# Nanobody replacements against a bacterial DUF1883 domain-containing protein

The target was a bacterial DUF1883 domain-containing protein.

Target sequence: MDFKHYDLGTVAGGSVVEVTLSGSAANVRLMDRSNLDGFSAGRGHRYVGGLAKRSPVRLEVPRSGPWHVTIDMDGLSGTVRSGVRVIRN

Starting nanobody, numbered sequentially: QVQLVESGGGLVQAGGSLRLSCAASGSTLSIIRWGWYRQAPGKQRELVAAITSSGTTTYGDFVKGRFTISRGNAKNTVYLQMNSLSVEDTAVYYCAADVKVGRPFSESYWGQGTQVTVSS

A model of the two together, with the target as the first chain:
């Protein structure tokens, strides 16, 4: 599965991850490492987010630790450009 | 949690038809997207068909109208009707579902897969 990956490093719980999208809708997922590994391997995984039809997408980090954002177009059409930043706790 | 079990795979001649079923157990009312993926040896897993809780369907481009996804009356089973099969459709077919599991989380579940082999 093709996807864009942003490694956010260690992020404090309660922080907001802001994802900007331009173009079409996209699937946006915030995951820890074990769930990212499941996602990339085509296995079960738990995530925050989902189908995003509007920009920006704001996702709250559930707990402190290393976090990742993925963006993909599975089940969707068009093209999307993305940016990600972590904004305060 | 949701468990997914595929059935209906097997060997079929080119031009033939096959109907796959995926039964879900557990909290099926929370399924927001349900569908089928396939993976041939040495290839990436690709979307075949998906249906949302609102009934919206999507298909992979290679389907070209040959396959139809539907959800059973009890809403705990999803079907894939596959017609006009060719050898390029040979793959393991996986059932997958996205489920709301408690705010803010969702979870993707996958079945173990069912082999479809199309002989020429």
């Amino acid at each position: 599965m093709d996807f864009k990956h942003y490694d956010l490093g260690t992020v404090a719980g309660g922080s907001v991850v802001e994802v900007t999208l331009s173009g079409s809708a996209a699937n946006v997922r915030l995951m820890d490492r074990s769930n990212l590994d499941g996602f990339s391997a085509g296995r079960g995984h738990r995530y925050v987010g989902g189908l995003a039809k509007r920009s920006p997408v704001r996702l709250e980090v559930p707990r402190s630790g290393p976090w990742h954002v993925t963006i993909d177009m599975d089940g969707l059409s068009g093209t999307v450009r993305s940016g990600v930043r972590v904004i305060r706790n | 949690q949701v468990q997914l079990v595929e059935s209906g795979g097997g060997l079929v001649q080119a031009g033939g038809s096959l109907r796959l079923s995926c039964a879900a157990s557990g909290s099926t009312l929370s399924i927001i997207r349900w569908g089928w993926y396939r993976q041939a040896p040495g290839k990436q897993r690709e979307l075949v068909a998906a249906i949302t809780s609102s009934g919206t369907t999507t298909y992979g481009d290679f389907v070209k109208g040959r396959f139809t996804i539907s959800r059973g009356n009890a809403k705990n089973t999803v079907y894939l009707q596959m017609n006009s099969l060719s050898v390029e459709d040979t793959a393991v077919y996986y059932c997958a579902a996205d489920v709301k599991v408690g705010r803010p989380f969702s979870e993707s579940y996958w079945g173990q897969g069912t082999q479809v082999t199309v002989s020429s």

All structures and changes in binding were predicted computationally, and none was measured experimentally.

## Design 1

Two CDR3 replacements were combined: Ser106 to Phe and Glu107 to Ile. Ser106 had shared a backbone hydrogen bond with target Tyr47, and Glu107 a salt bridge with target Arg46. Predicted affinity fell sharply from that of the starting nanobody. No reliable complex was obtained; added bulk, lost charge or both may have been responsible.

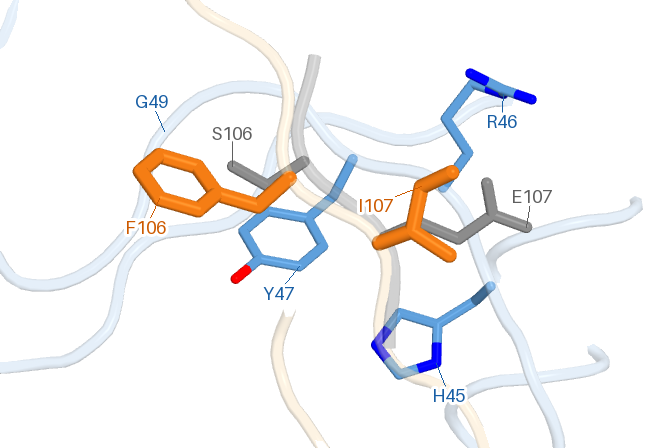
Ser106 to Phe and Glu107 to Ile (old side chains gray, new orange), with target His45, Arg46, Tyr47 and Gly49 (blue). These views use one predicted model apiece and draw its polar contacts as dashes; some don't hold up in repeat predictions, and the text doesn't count them.

## Design 2

The replacements were Asp98 to Glu and Pro104 to Trp, both in CDR3. Asp98 had grazed target Tyr47, while Pro104 had rested on target Val48. The design was predicted to bind worse. Glu98 hydrogen-bonded to Tyr47, and Trp104 lay against target Glu60 instead of Val48. The indole may have been too bulky, although neither replacement was tested alone.

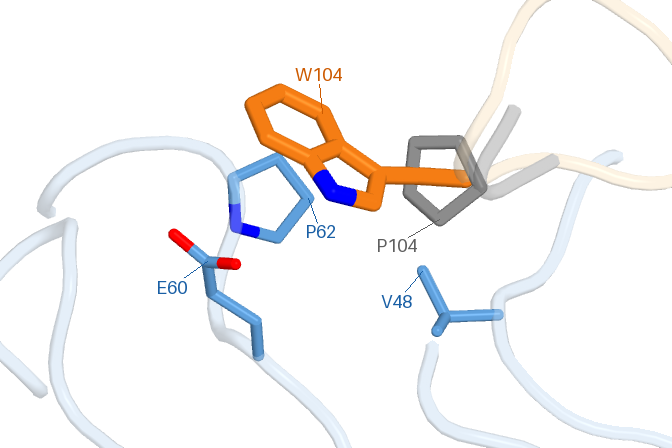
Pro104 to Trp, with target Val48, Glu60 and Pro62.

## Design 3

Asp98 to Ser and Ser106 to Ala altered two binder residues adjoining target Tyr47. The pair was expected to hurt binding. Ala106 kept the backbone bond, Ser98 remained marginal, and framework Leu47 met target Gly75, so the contacts did not explain the decline.

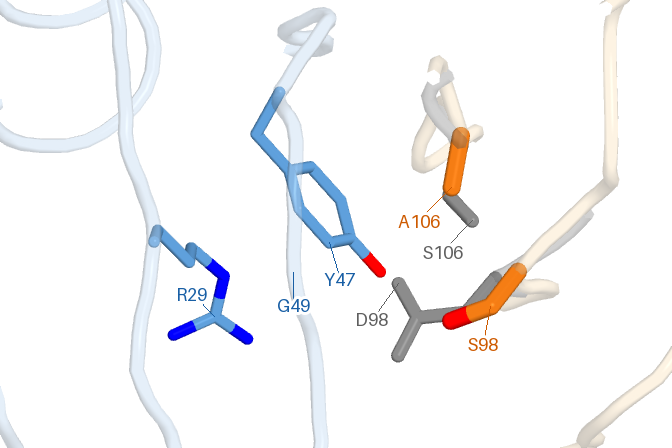
Ser106 to Ala and Asp98 to Ser, with target Arg29, Tyr47 and Gly49.

## Design 4

Ser106 to His alone changed the residue paired with target Tyr47. It was predicted to be deleterious. His106 preserved the pairing and added a hydrogen bond to the backbone of target Gly49, but fitting a ring there may have cost more than the bond returned.

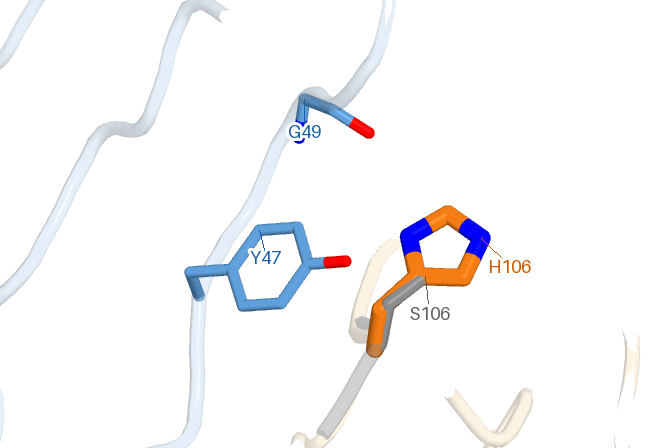
Ser106 to His, with target Tyr47 and Gly49.

## Design 5

Val101 to Leu lengthened a CDR3 side chain that had only brushed target Arg46. Predicted affinity rose, making this the best design so far. Leu101 lay against Arg46, probably reaching more of its aliphatic stem, and binder Asp98 gained a hydrogen bond to target Tyr47.

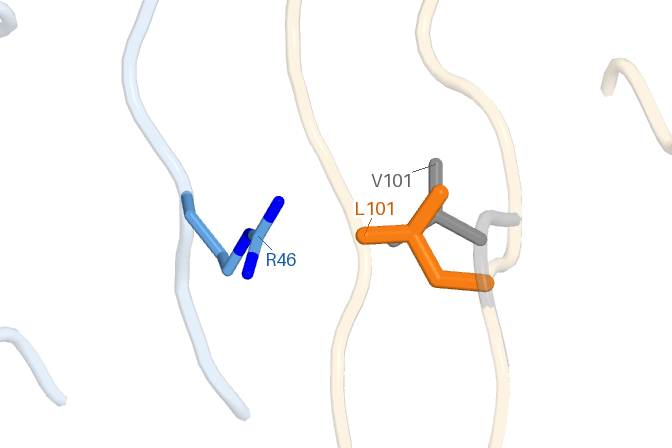
Val101 to Leu, with target Arg46.

## Design 6

Arg33 to Lys in CDR1 accompanied Ser108 to Ile in CDR3. Arg33 had skimmed target Asp74; Ser108 had held target His45 through backbone pairing and a further hydrogen bond. Binding was predicted to be far worse than for design 5. The complex could not be modelled with confidence, leaving the cause unresolved.

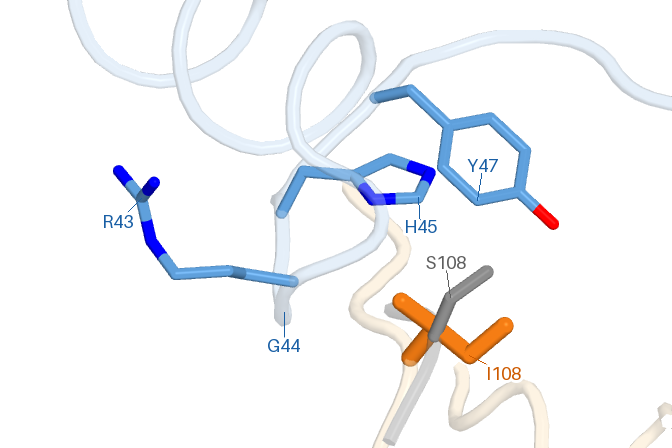
Ser108 to Ile, with target Arg43, Gly44, His45 and Tyr47.

## Design 7

Pro104 to Leu replaced the ring that had rested on target Val48. The replacement was predicted to be beneficial and was carried forward with Leu101. Leu104 contacted target Glu60 and Pro62, and binder Arg103 formed a salt bridge with Glu60. A moderately sized, flexible side chain may have let the loop settle more favorably.

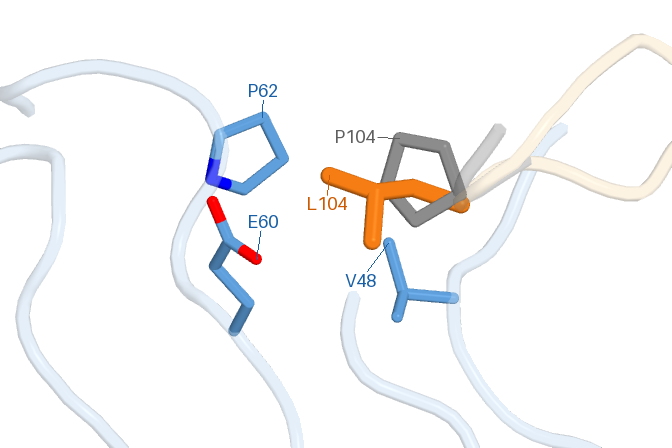
Pro104 to Leu, with target Val48, Glu60 and Pro62.

## Design 8

Leu101 to Arg and Ser108 to Gly altered the partners of target Arg46 and His45, respectively. A large fall in predicted affinity followed. Arg101 made no lasting contact, perhaps being repelled by Arg46, while Gly108 retained only the backbone bond and may have loosened the strand.

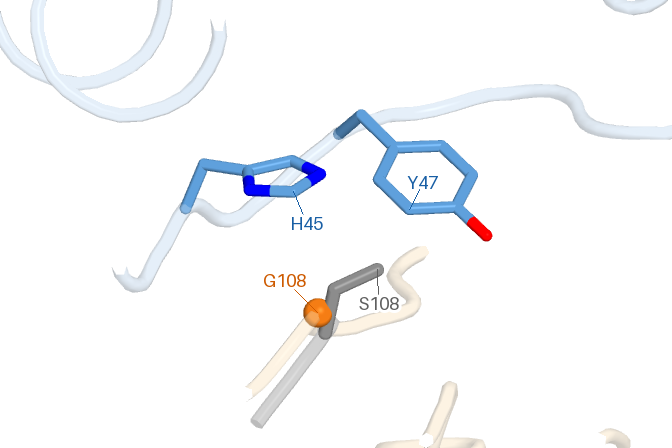
Ser108 to Gly, with target His45 and Tyr47.

## Design 9

Arg103 to Ser replaced the CDR3 residue that formed a salt bridge with target Glu60. The design was predicted to bind worse. Ser103 did not engage the target, and binder Leu104 shifted from Glu60 to target Val48. Losing the charge pair probably outweighed a new hydrogen bond from framework Gln44 to the backbone of target Met1.

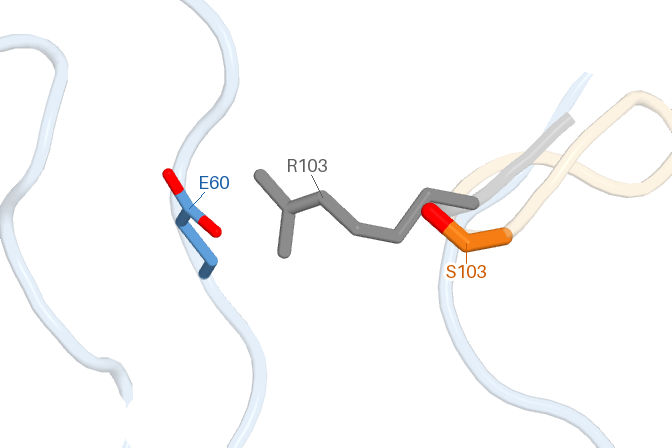
Arg103 to Ser, with target Glu60.

## Design 10

Thr56 to Ser in CDR2 was paired with Phe105 to Tyr in CDR3. Thr56 had lacked a stable contact, whereas Phe105 had nestled against target Arg46, Tyr47, Val48 and Pro62. The pair was predicted to be neutral and was not retained. Tyr105 touched the same residues, its hydroxyl apparently unused, and Ser56 remained unengaged.

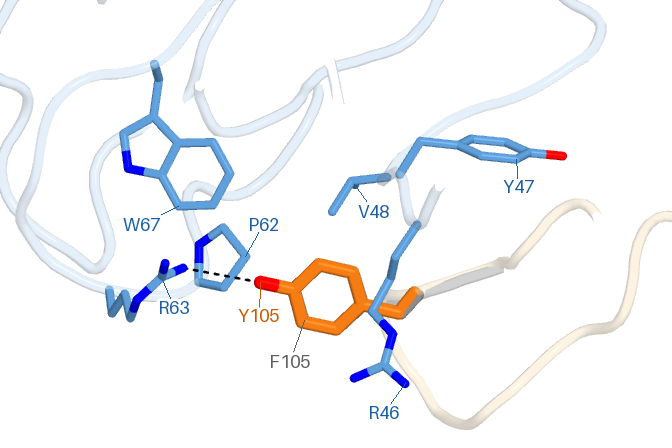
Phe105 to Tyr, with target Arg46, Tyr47, Val48 and Pro62.

## Design 11

Glu107 to Arg and Ser108 to His changed the residues bonded to target Arg46 and His45. Together they were expected to hurt binding greatly. Both stayed against their partners, but the salt bridge and the additional His45 hydrogen bond disappeared. Placing a positive charge beside Arg46 plausibly contributed.

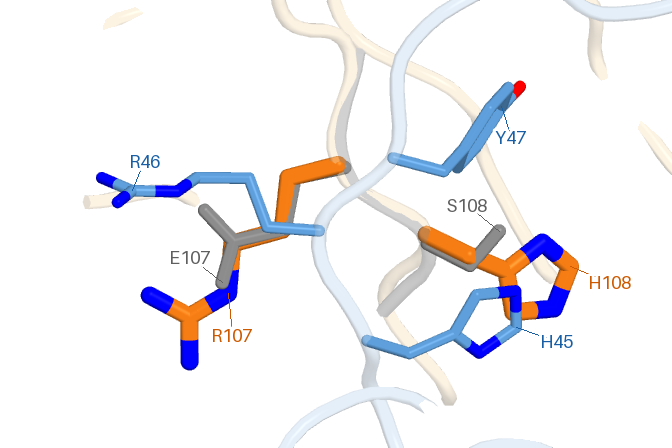
Ser108 to His and Glu107 to Arg, with target His45, Arg46 and Tyr47.

## Design 12

Phe105 to Trp enlarged the ring lying on target Arg46, Tyr47, Val48 and Pro62. Predicted affinity was essentially unchanged, and design 7 remained the best design so far. Trp105 also reached target Trp67, suggesting that the site had room for a larger aromatic but gained little from it.

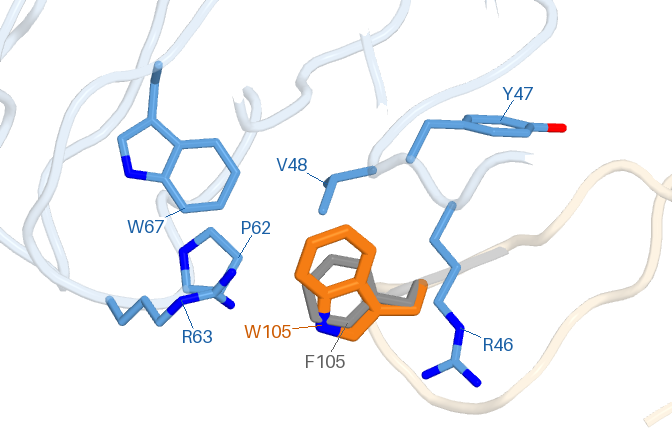
Phe105 to Trp, with target Arg46, Val48, Pro62 and Trp67.

## Design 13

The CDR3 replacements were Val99 to Ile and Ser108 to Lys. Val99 had made no persistent contact, and Ser108 had hydrogen-bonded to target His45. The design was predicted to bind better, and both were kept. Ile99 remained unengaged; Lys108 kept the backbone bond and packing with His45, but lost the additional hydrogen bond and approached the like-charged target Arg29. These contacts did not account for the gain.

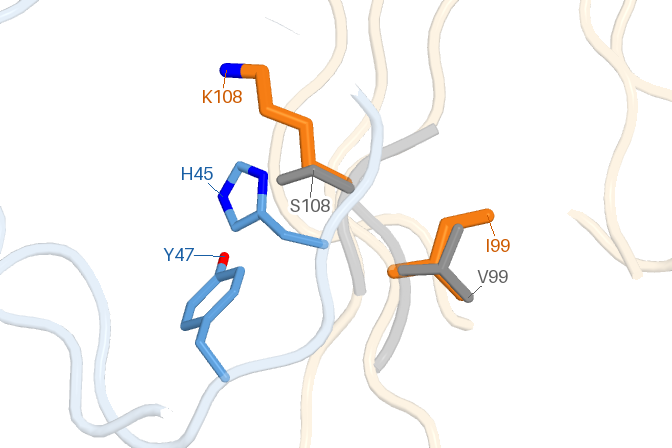
Ser108 to Lys and Val99 to Ile, with target His45 and Tyr47.

## Design 14

Asp98 to Glu and Arg103 to Phe altered the partners of target Tyr47 and Glu60. Predicted affinity stayed about level, and neither was adopted. Glu98 kept the Tyr47 hydrogen bond and added a salt bridge to target Arg29, while binder Lys108 paired with target Asp74. These gains may have offset the loss of the Glu60 salt bridge.

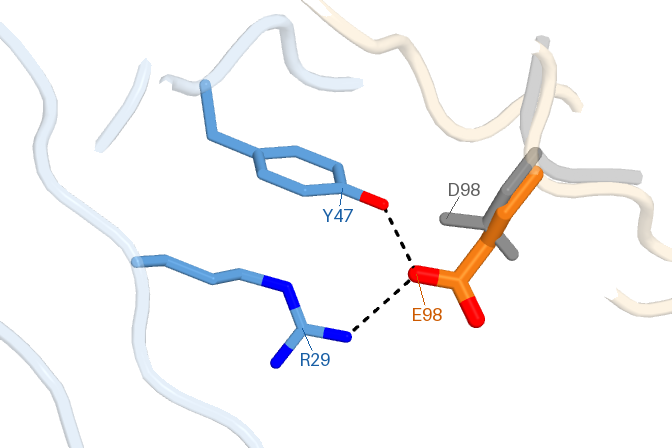
Asp98 to Glu, with target Arg29 and Tyr47.

## Design 15

Lys100 to Arg changed a CDR3 residue without a consistent target contact. It was expected to make little difference and was set aside. Arg100 kept the charge and likewise found no partner, which probably explained the result.

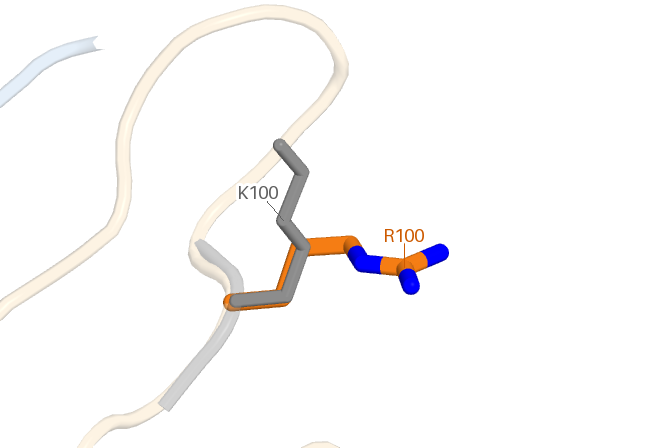
Lys100 to Arg, with no target residue near enough to be drawn.

## Design 16

Thr28 to Asn in CDR1 was combined with Phe105 to Tyr. Thr28 had not engaged the target, while Phe105 had covered target Arg46, Tyr47, Val48 and Pro62. The pair was expected to help and was retained. Asn28 found no partner, but Tyr105 added a hydrogen bond to target Arg63, and framework Arg45 settled against target Gly42. The Arg63 bond, absent in design 10, may have contributed, although neither replacement was isolated.

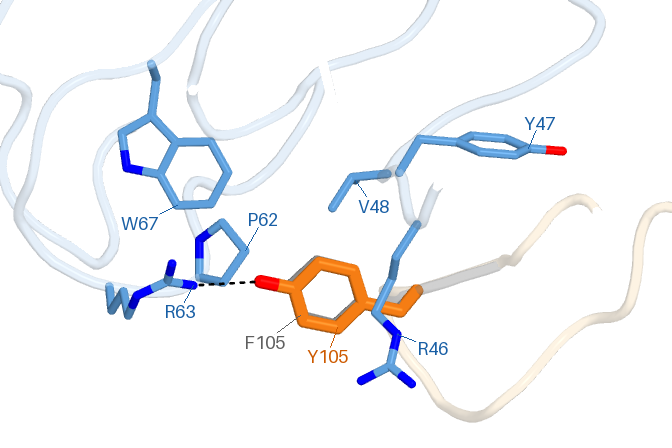
Phe105 to Tyr, with target Arg46, Val48, Pro62 and Arg63.

## Final design and predicted preferences

Design 16 was the best overall and was predicted to bind far better than the starting nanobody. It carried Thr28 to Asn, Val99 to Ile, Val101 to Leu, Pro104 to Leu, Phe105 to Tyr and Ser108 to Lys.

Final sequence: QVQLVESGGGLVQAGGSLRLSCAASGSNLSIIRWGWYRQAPGKQRELVAAITSSGTTTYGDFVKGRFTISRGNAKNTVYLQMNSLSVEDTAVYYCAADIKLGRLYSEKYWGQGTQVTVSS

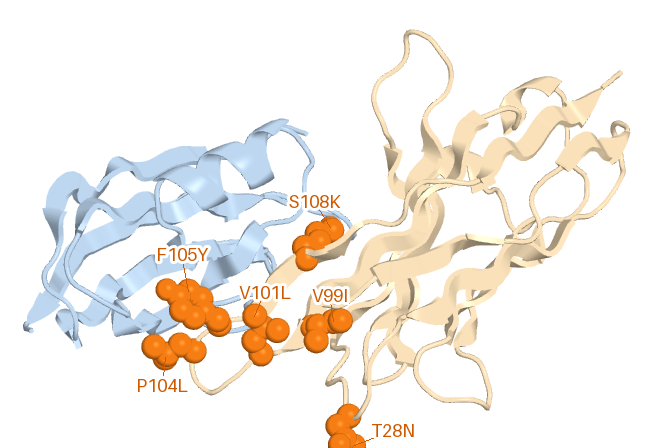
The final complex, with the target pale blue, the binder pale orange and replaced side chains as orange spheres.

The predictions favored a CDR3 whose backbone paired with target Tyr47 and His45 through positions 106 and 108. Around this pairing, they favored leucine at 101 against target Arg46, leucine at 104 against target Glu60 and Pro62, and an aromatic at 105, where tyrosine could reach target Arg63. Complementary charges were preferred, with Glu107 facing target Arg46 and Arg103 facing target Glu60. Outside CDR3, binder Arg33 and Tyr37 held target Asp74, while binder Arg45, Trp110 and Thr58 met target Gly42, Arg43 and Gly75, respectively.

The predictions argued against replacing Ser106 or removing Arg103 without compensation. On the weaker evidence of paired replacements, they also disfavored losing the acid at 107, arginine at 101, tryptophan at 104, and isoleucine, glycine or histidine at 108, where serine and lysine were accommodated.